# Antibody substitutions at a helix and loop of a tautomerase family protein

The surface covered by this antibody Fv consisted mainly of a helix rich in glutamate and lysine, the short loop after it, and the serines just beyond. It belonged to a tautomerase family protein from Allobaculum stercoricanis. All structures and binding effects described here were computed, and none was measured.

Target sequence: MDSNWDKKMPHLKVQMYPGRTDAQKEQLAKSLEECMKEVLGSPSSSISIAIEEIPQENWHEEVIEKELKENSNTVVKMPGYPLDK

Starting antibody: VH: DVQLQESGPSLVKPSQTLSLTCSVTGDSVSKRTWSWIRKFPGNRLEYMGYVDIEEDTFYNPSLKSRISITRDTSKNQYYLDLNSVTTEDTATYYCANYILEYWGQGTLVTVSA VL: DIVLTQSPATLSVTPGNSVSLSCRASQSVSQYLHWYQQKSHESPRLLIKYASELMSGIPSRFSGSGSGTDFTLSINSVETEDFGMYFCQQDLDELLTFGGGTKLEIK

The predicted pose of the binder on its target:
Amino acid sequence: MDSNWDKKMPHLKVQMYPGRTDAQKEQLAKSLEECMKEVLGSPSSSISIAIEEIPQENWHEEVIEKELKENSNTVVKMPGYPLDK
Amino acid sequence: DVQLQESGPSLVKPSQTLSLTCSVTGDSVSKRTWSWIRKFPGNRLEYMGYVDIEEDTFYNPSLKSRISITRDTSKNQYYLDLNSVTTEDTATYYCANYILEYWGQGTLVTVSA
Amino acid sequence: DIVLTQSPATLSVTPGNSVSLSCRASQSVSQYLHWYQQKSHESPRLLIKYASELMSGIPSRFSGSGSGTDFTLSINSVETEDFGMYFCQQDLDELLTFGGGTKLEIK
């Protein structure tokens, strides 16, 4: 997309274990949106945030392999835990 | 703690350029989007525009080509220039962050012959 | 432009009584409606963000409600320090807009 379409069109997907309440997830999304507005200058209307719950038994495949290893060129910050498990 | 402080002339003549500085402490100008707002006599607030971390800008269409918002990261400051002012530009001018949580103290600028 | 219409323009109240201030948007702003207080010779102070989220340090007598186009700021048991101007503000799009304000004054 060139800049003529929209100033910025950020989409954020957060992957986490299940167990947090809807209220906790909504509070997280509000805080993340504010950060994106301040840093990117994006209006609220251009921002989308999704929260995807990944069961612990699926974490290695869905997050470690797919996001941290296969898409490692997009990873800006690595976790502190080893990836070989 | 983020603090913002406006500075500049309190009196400007019609047709001249109004130039204001916002000095930022407690945060880096280079890391956030920063705004200018003004309050007219009679308590009407008007959002003027912003400058972001890539130095891209948004300007209120009502101000069009008269407005310029810039920054200097080495001084940790950002600026408002408003060209061709008239008495209708008399207002208190505020600097603020993009989500308008932190505001400067405001500076009254009077446009008078 | 998204126009925010505040009513009443002036609200006279005896301290200890409760009041409600209205803000009406010309089109839906979802929950992206915020409330500010401005006292004489001070900068605006953010009271409530996202229609109902009370900012840290703001007294619990302040509350906000609404979504879409109709929003209310409520002050339960007004205190003398509460007198001043109140503005609503939306930031759904890049052009942020403010309501015309409600002046809260002593009756």

Residues were numbered sequentially along each chain, not by an antibody numbering scheme. Each variant was compared with the baseline, the best design up to that point.

## 1. Light Y32W

Light Y32W, in CDR-L1, was predicted to diminish binding sharply. The tyrosine had hydrogen-bonded to target E33 and rested against E33 and S44. Tryptophan is bulkier and lacks the hydroxyl, and either difference may have mattered, but the variant could not be placed reliably on the target.

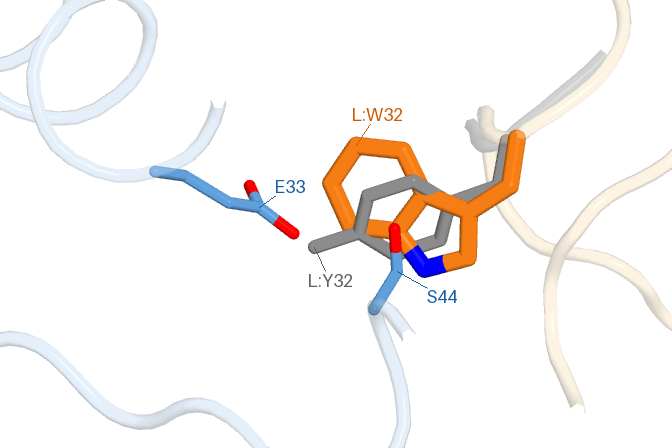
Light Y32W near target E33 and S44, with the old side chain gray, the new one orange and target residues blue. Dashes in these pictures mark polar contacts in a single prediction; the text goes by what most predictions agree on, which may be fewer bonds.

## 2. Heavy N97L

Heavy N97L, in CDR-H3, brought a predicted loss. Asparagine had lain against target E38 and hydrogen-bonded to it, whereas leucine only grazed it. A nonpolar side chain was probably a poor partner for this carboxylate.

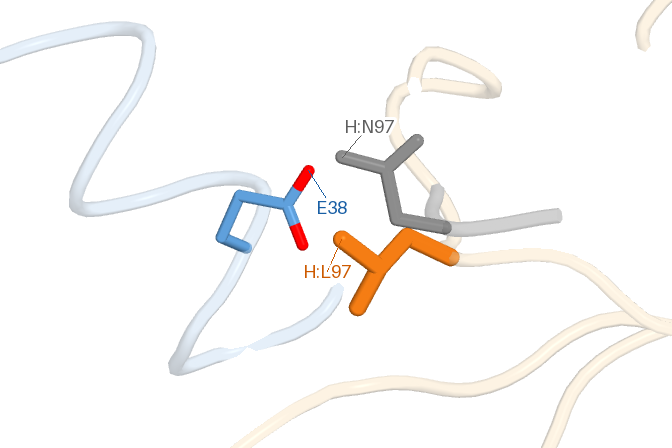
Heavy N97L near target E38.

## 3. Heavy R32K and I99L

Together, heavy R32K and I99L were predicted to boost binding, and they entered the baseline. In CDR-H1, both arginine and lysine merely brushed target E38. In CDR-H3, leucine kept isoleucine's packing against target E34, K37 and E38 but lost a backbone hydrogen bond to E38. Heavy N97 also stopped packing there, and heavy E101 approached the like-charged target E34. These contacts did not explain the gain, and neither substitution could be credited alone.

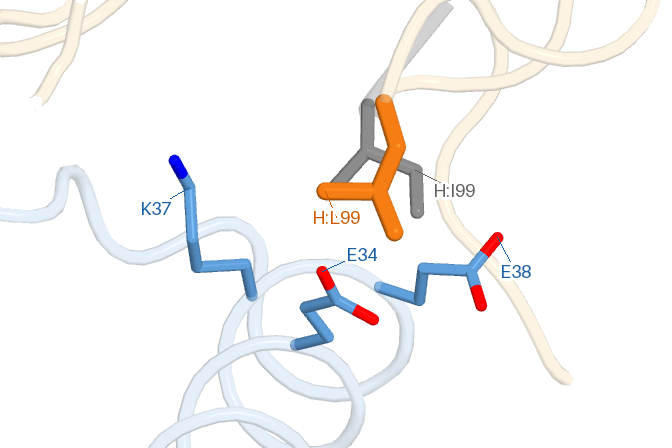
Heavy I99L near target E34, K37 and E38.

## 4. Light K49M and D93E

The variant combining light K49M and D93E was far inferior by the score. Framework residue K49 had formed a salt bridge with target E34, and D93 in CDR-L3 had hydrogen-bonded to target S45. Uncharged methionine cannot form that bridge, but with no dependable model of the complex, the new contacts remained unknown.

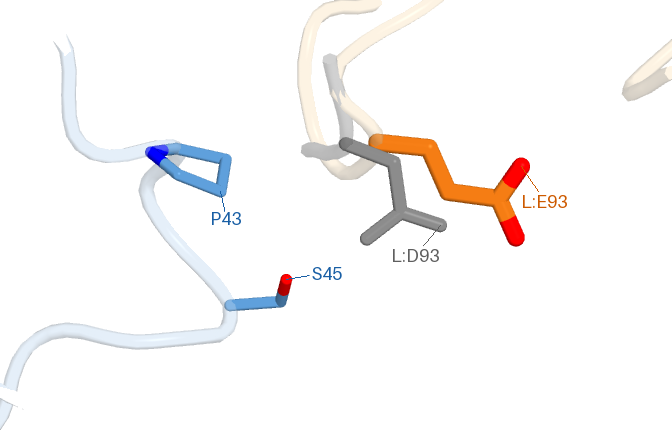
Light D93E near target P43 and S45, with the variant laid onto the earlier design's pose.

## 5. Heavy L99R

Heavy L99R was predicted to be damaging. Arginine formed salt bridges with target E34 and E38, but gave up leucine's packing against K37 and E38. Covering the hydrocarbon stems of these charged residues was apparently worth more than pairing with their tips.

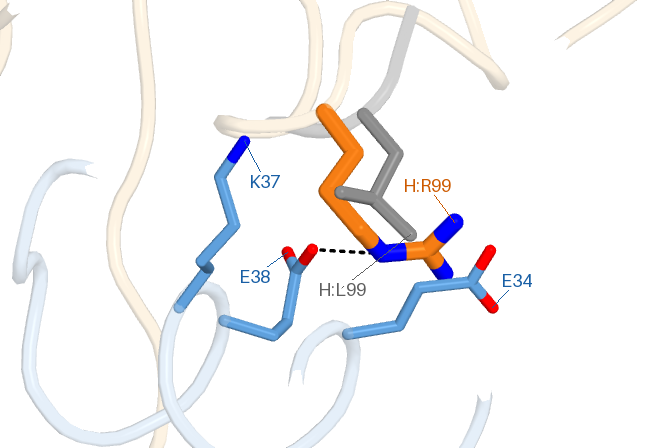
Heavy L99R near target E34, K37 and E38.

## 6. Light D93E

On its own, light D93E was predicted to be tolerated, and the baseline stood. The longer glutamate lost the hydrogen bond to target S45 and only skimmed P43 and S45. That bond therefore seemed dispensable, which pointed to light K49M as the likelier cause of the loss in variant 4.

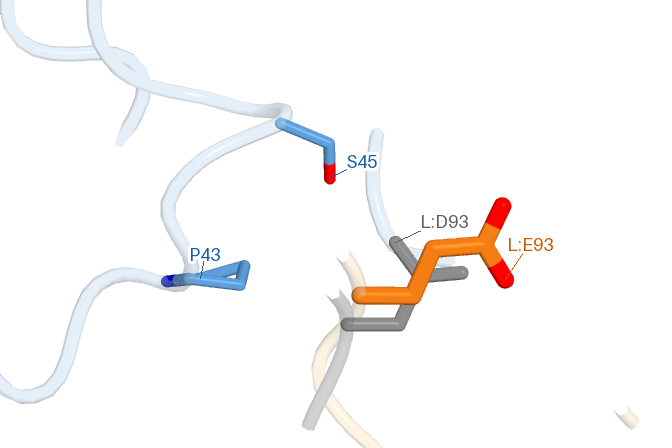
Light D93E near target P43 and S45.

## 7. Light Y32R and Y50D

A large predicted loss followed light Y32R and Y50D. Arginine replaced the hydrogen bond to target E33 with a salt bridge, but also pressed against the positive target K37. In CDR-L2, Y50 had covered target K30 and E34 and hydrogen-bonded to E34; aspartate offered only a negative charge near that glutamate. The salt bridge from light E53 to target K30 also disappeared. Repulsion and lost aromatic packing may both have contributed.

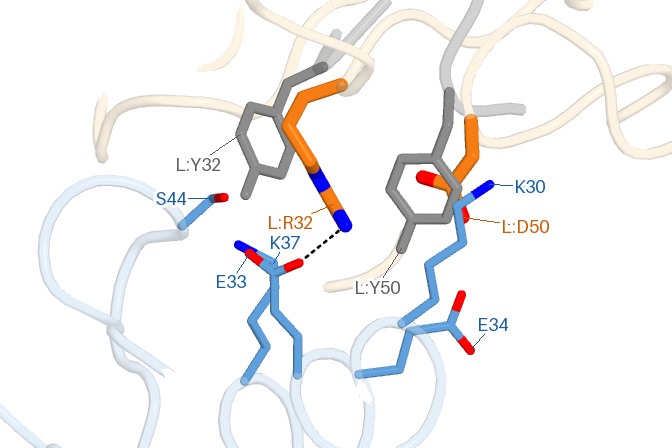
Light Y32R and Y50D near target K30, E33, E34, K37 and S44.

## 8. Heavy D52H and light Y32F

Heavy D52H with light Y32F was predicted to be severely damaging. Heavy D52, in CDR-H2, had made only glancing contact with target L40, while phenylalanine removed the hydroxyl available to target E33. The binding arrangement was too uncertain to show what either new residue did.

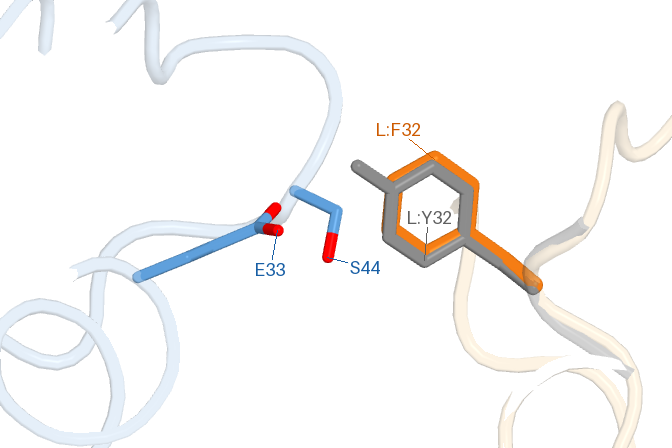
Light Y32F near target E33 and S44, with the variant superimposed on the earlier design's pose.

## 9. Heavy Y98N

Heavy Y98N, in CDR-H3, left predicted binding about the same and was not kept. Tyrosine's packing against target K37 and G41 gave way to a hydrogen bond with the K37 backbone. Light E53 and L92 also added contacts with target K30 and S45, respectively, so the changes may have balanced.

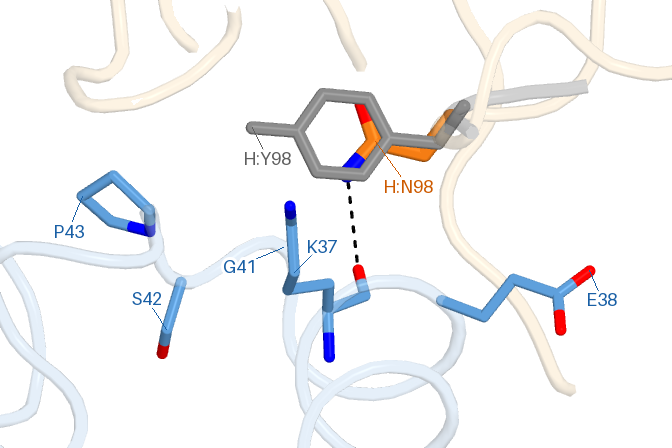
Heavy Y98N near target K37, E38 and G41 to P43.

## 10. Heavy D52N and Y98R

Heavy D52N and Y98R gave a predicted gain and became part of the baseline. Asparagine hydrogen-bonded to the backbone of target L40, which aspartate had scarcely reached. Arginine retained tyrosine's packing against target K37 and G41, extended it to E38, and hydrogen-bonded to the G41 backbone. Heavy T33 also gained a bond to the target V39 backbone. Both new side chains were hydrogen-bond donors, plausibly suited to the carbonyls exposed where a helix ends, although this variant could not separate their contributions.

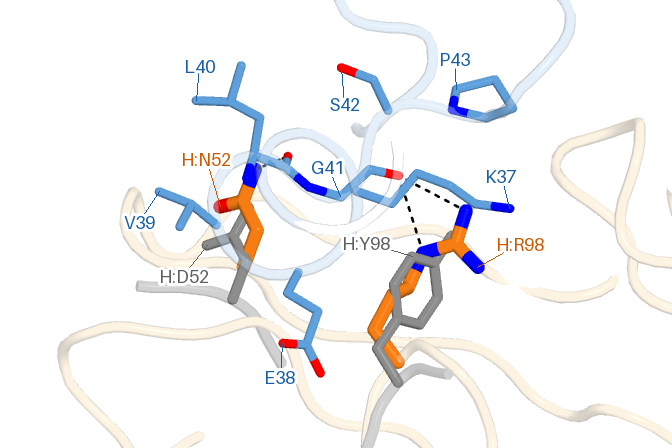
Heavy Y98R and D52N near target K37 to P43.

## 11. Light Y32F and L92E

Light Y32F paired with L92E was predicted to diminish binding greatly. Phenylalanine still lay against target E33 and S44 but made no hydrogen bond. In CDR-L3, glutamate stayed in contact with target S45 but lost leucine's main-chain bond to S44, and light D93 lost its bond to S45. New backbone bonds elsewhere evidently did not compensate. The missing hydroxyl was a suspect, as in variant 8, but Y32F was never tested alone.

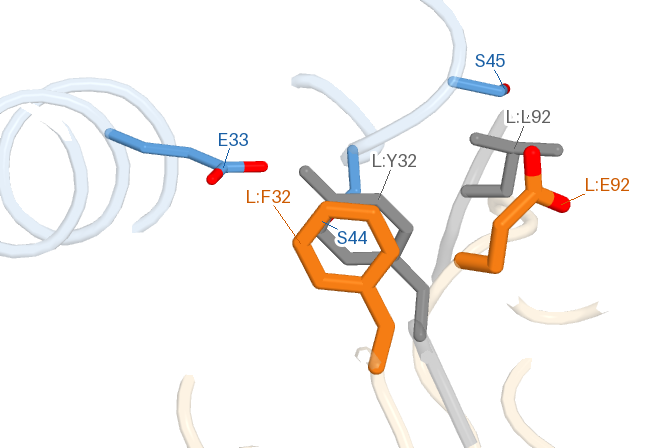
Light L92E and Y32F near target E33, S44 and S45.

## 12. Heavy N52T and light S30L

Heavy N52T with light S30L was predicted to be neutral, leaving the baseline in place. Threonine lost the bond to the target L40 backbone, and heavy T33 lost its bond to target V39. Neither residue at light position 30, in CDR-L1, engaged the target consistently. New contacts with target K8, a hydrogen bond from heavy Y50 and a salt bridge from light E94, may have offset the losses.

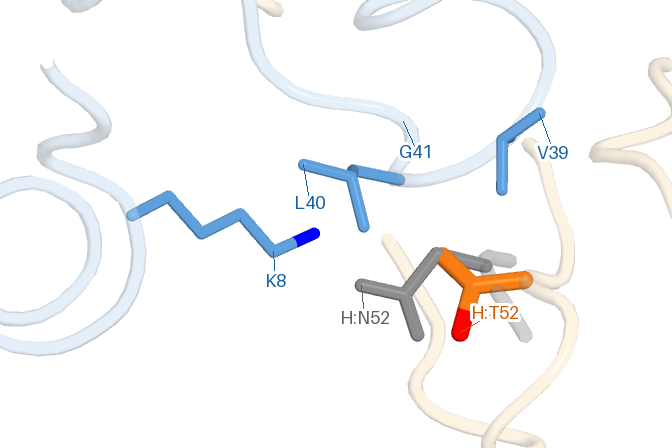
Heavy N52T near target K8, V39, L40 and G41.

## 13. Heavy I53Y

Heavy I53Y, in CDR-H2, was predicted to be advantageous and joined the baseline. Isoleucine had packed against target V39 alone, whereas tyrosine spanned V39 and L40. Heavy N52 also settled against L40, and heavy R98 bonded to the target S42 backbone, although it neared the like-charged K37. Broader coverage of the hydrophobic patch probably accounted for the gain.

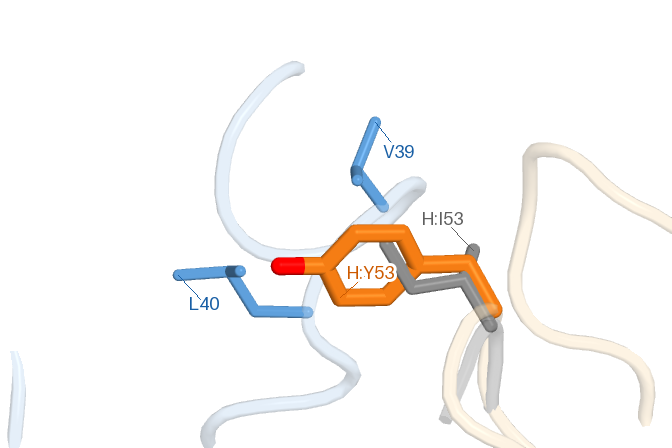
Heavy I53Y near target V39 and L40.

## 14. Heavy R98Y

The reversion heavy R98Y was inferior by the score. Tyrosine kept the contacts with target K37 and G41, but lost the packing against E38 and the bond to the S42 backbone. This isolated a benefit of arginine, whose reach seemed to outweigh any repulsion from K37.

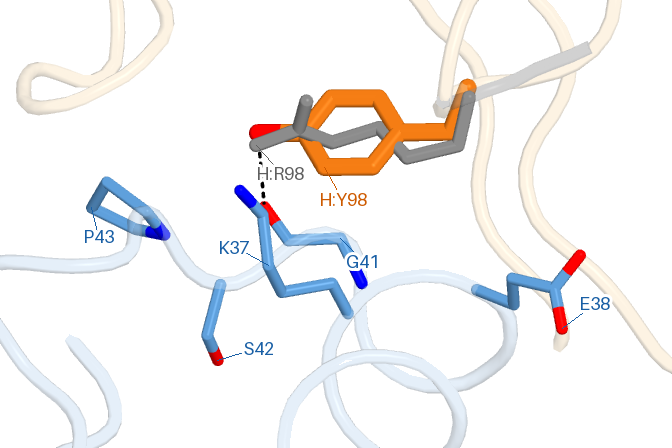
Heavy R98Y near target K37, E38 and G41 to P43.

## 15. Light M55L

Light M55L, in CDR-L2, made no appreciable difference to predicted binding and was not adopted. Neither side chain made a lasting contact with the target, consistent with an exchange of similar hydrophobic residues outside the interface.

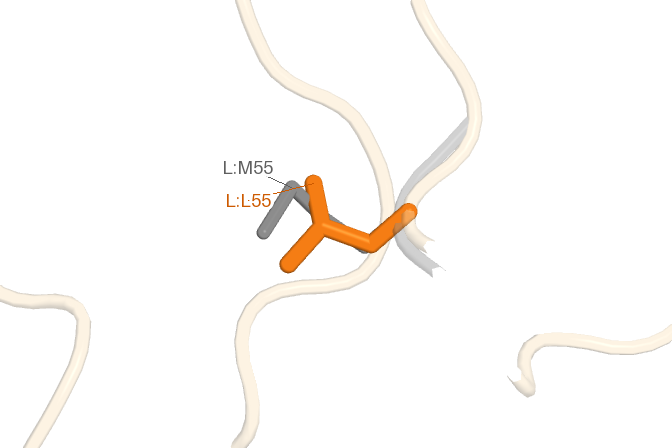
Light M55L, with no target residue close enough to be drawn.

## The resulting design

Variant 13 was the best overall, carrying heavy R32K, D52N, I53Y, Y98R and I99L with an unchanged light chain. It was predicted to bind far better than the starting antibody, and its interface was modelled with confidence.

Final antibody: VH: DVQLQESGPSLVKPSQTLSLTCSVTGDSVSKKTWSWIRKFPGNRLEYMGYVNYEEDTFYNPSLKSRISITRDTSKNQYYLDLNSVTTEDTATYYCANRLLEYWGQGTLVTVSA VL: DIVLTQSPATLSVTPGNSVSLSCRASQSVSQYLHWYQQKSHESPRLLIKYASELMSGIPSRFSGSGSGTDFTLSINSVETEDFGMYFCQQDLDELLTFGGGTKLEIK

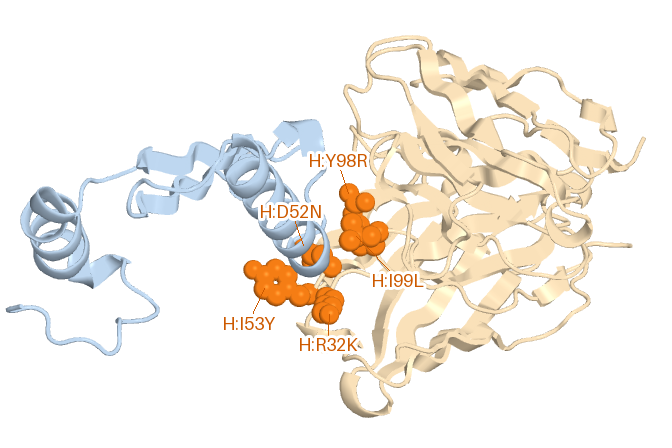
The whole final complex, with the target pale blue, the binder pale orange and the side chains that differ from the start as orange spheres.

## What the predictions favored

At the end of the target helix, the predictions favored hydrogen-bond donors and broad packing. Heavy R98 reached the backbone of target G41 and S42, and the aromatic heavy Y53 covered V39 and L40. Heavy T33, Y50 and N52 added bonds to the target backbone, although threonine at 52 was tolerated in a paired variant. Near target E38, they preferred polar asparagine to leucine at heavy 97, but leucine to arginine at heavy 99.

Along the charged face, they favored keeping light Y32 against target E33, and light Y50 and K49 against E34, although the evidence for the latter pair came from combined substitutions. Light E53 and D91 supplied untested acidic partners for target K30 and K37, while light L92 held the backbone of S44 and S45. Light positions 30, 55 and 93 accepted the changes tried.

The predictions argued against replacing light Y32, since every variant that did so fared far worse. They also argued against removing the positive charge beside target E34, placing an acid there, or trading packing across the helix for salt bridges alone.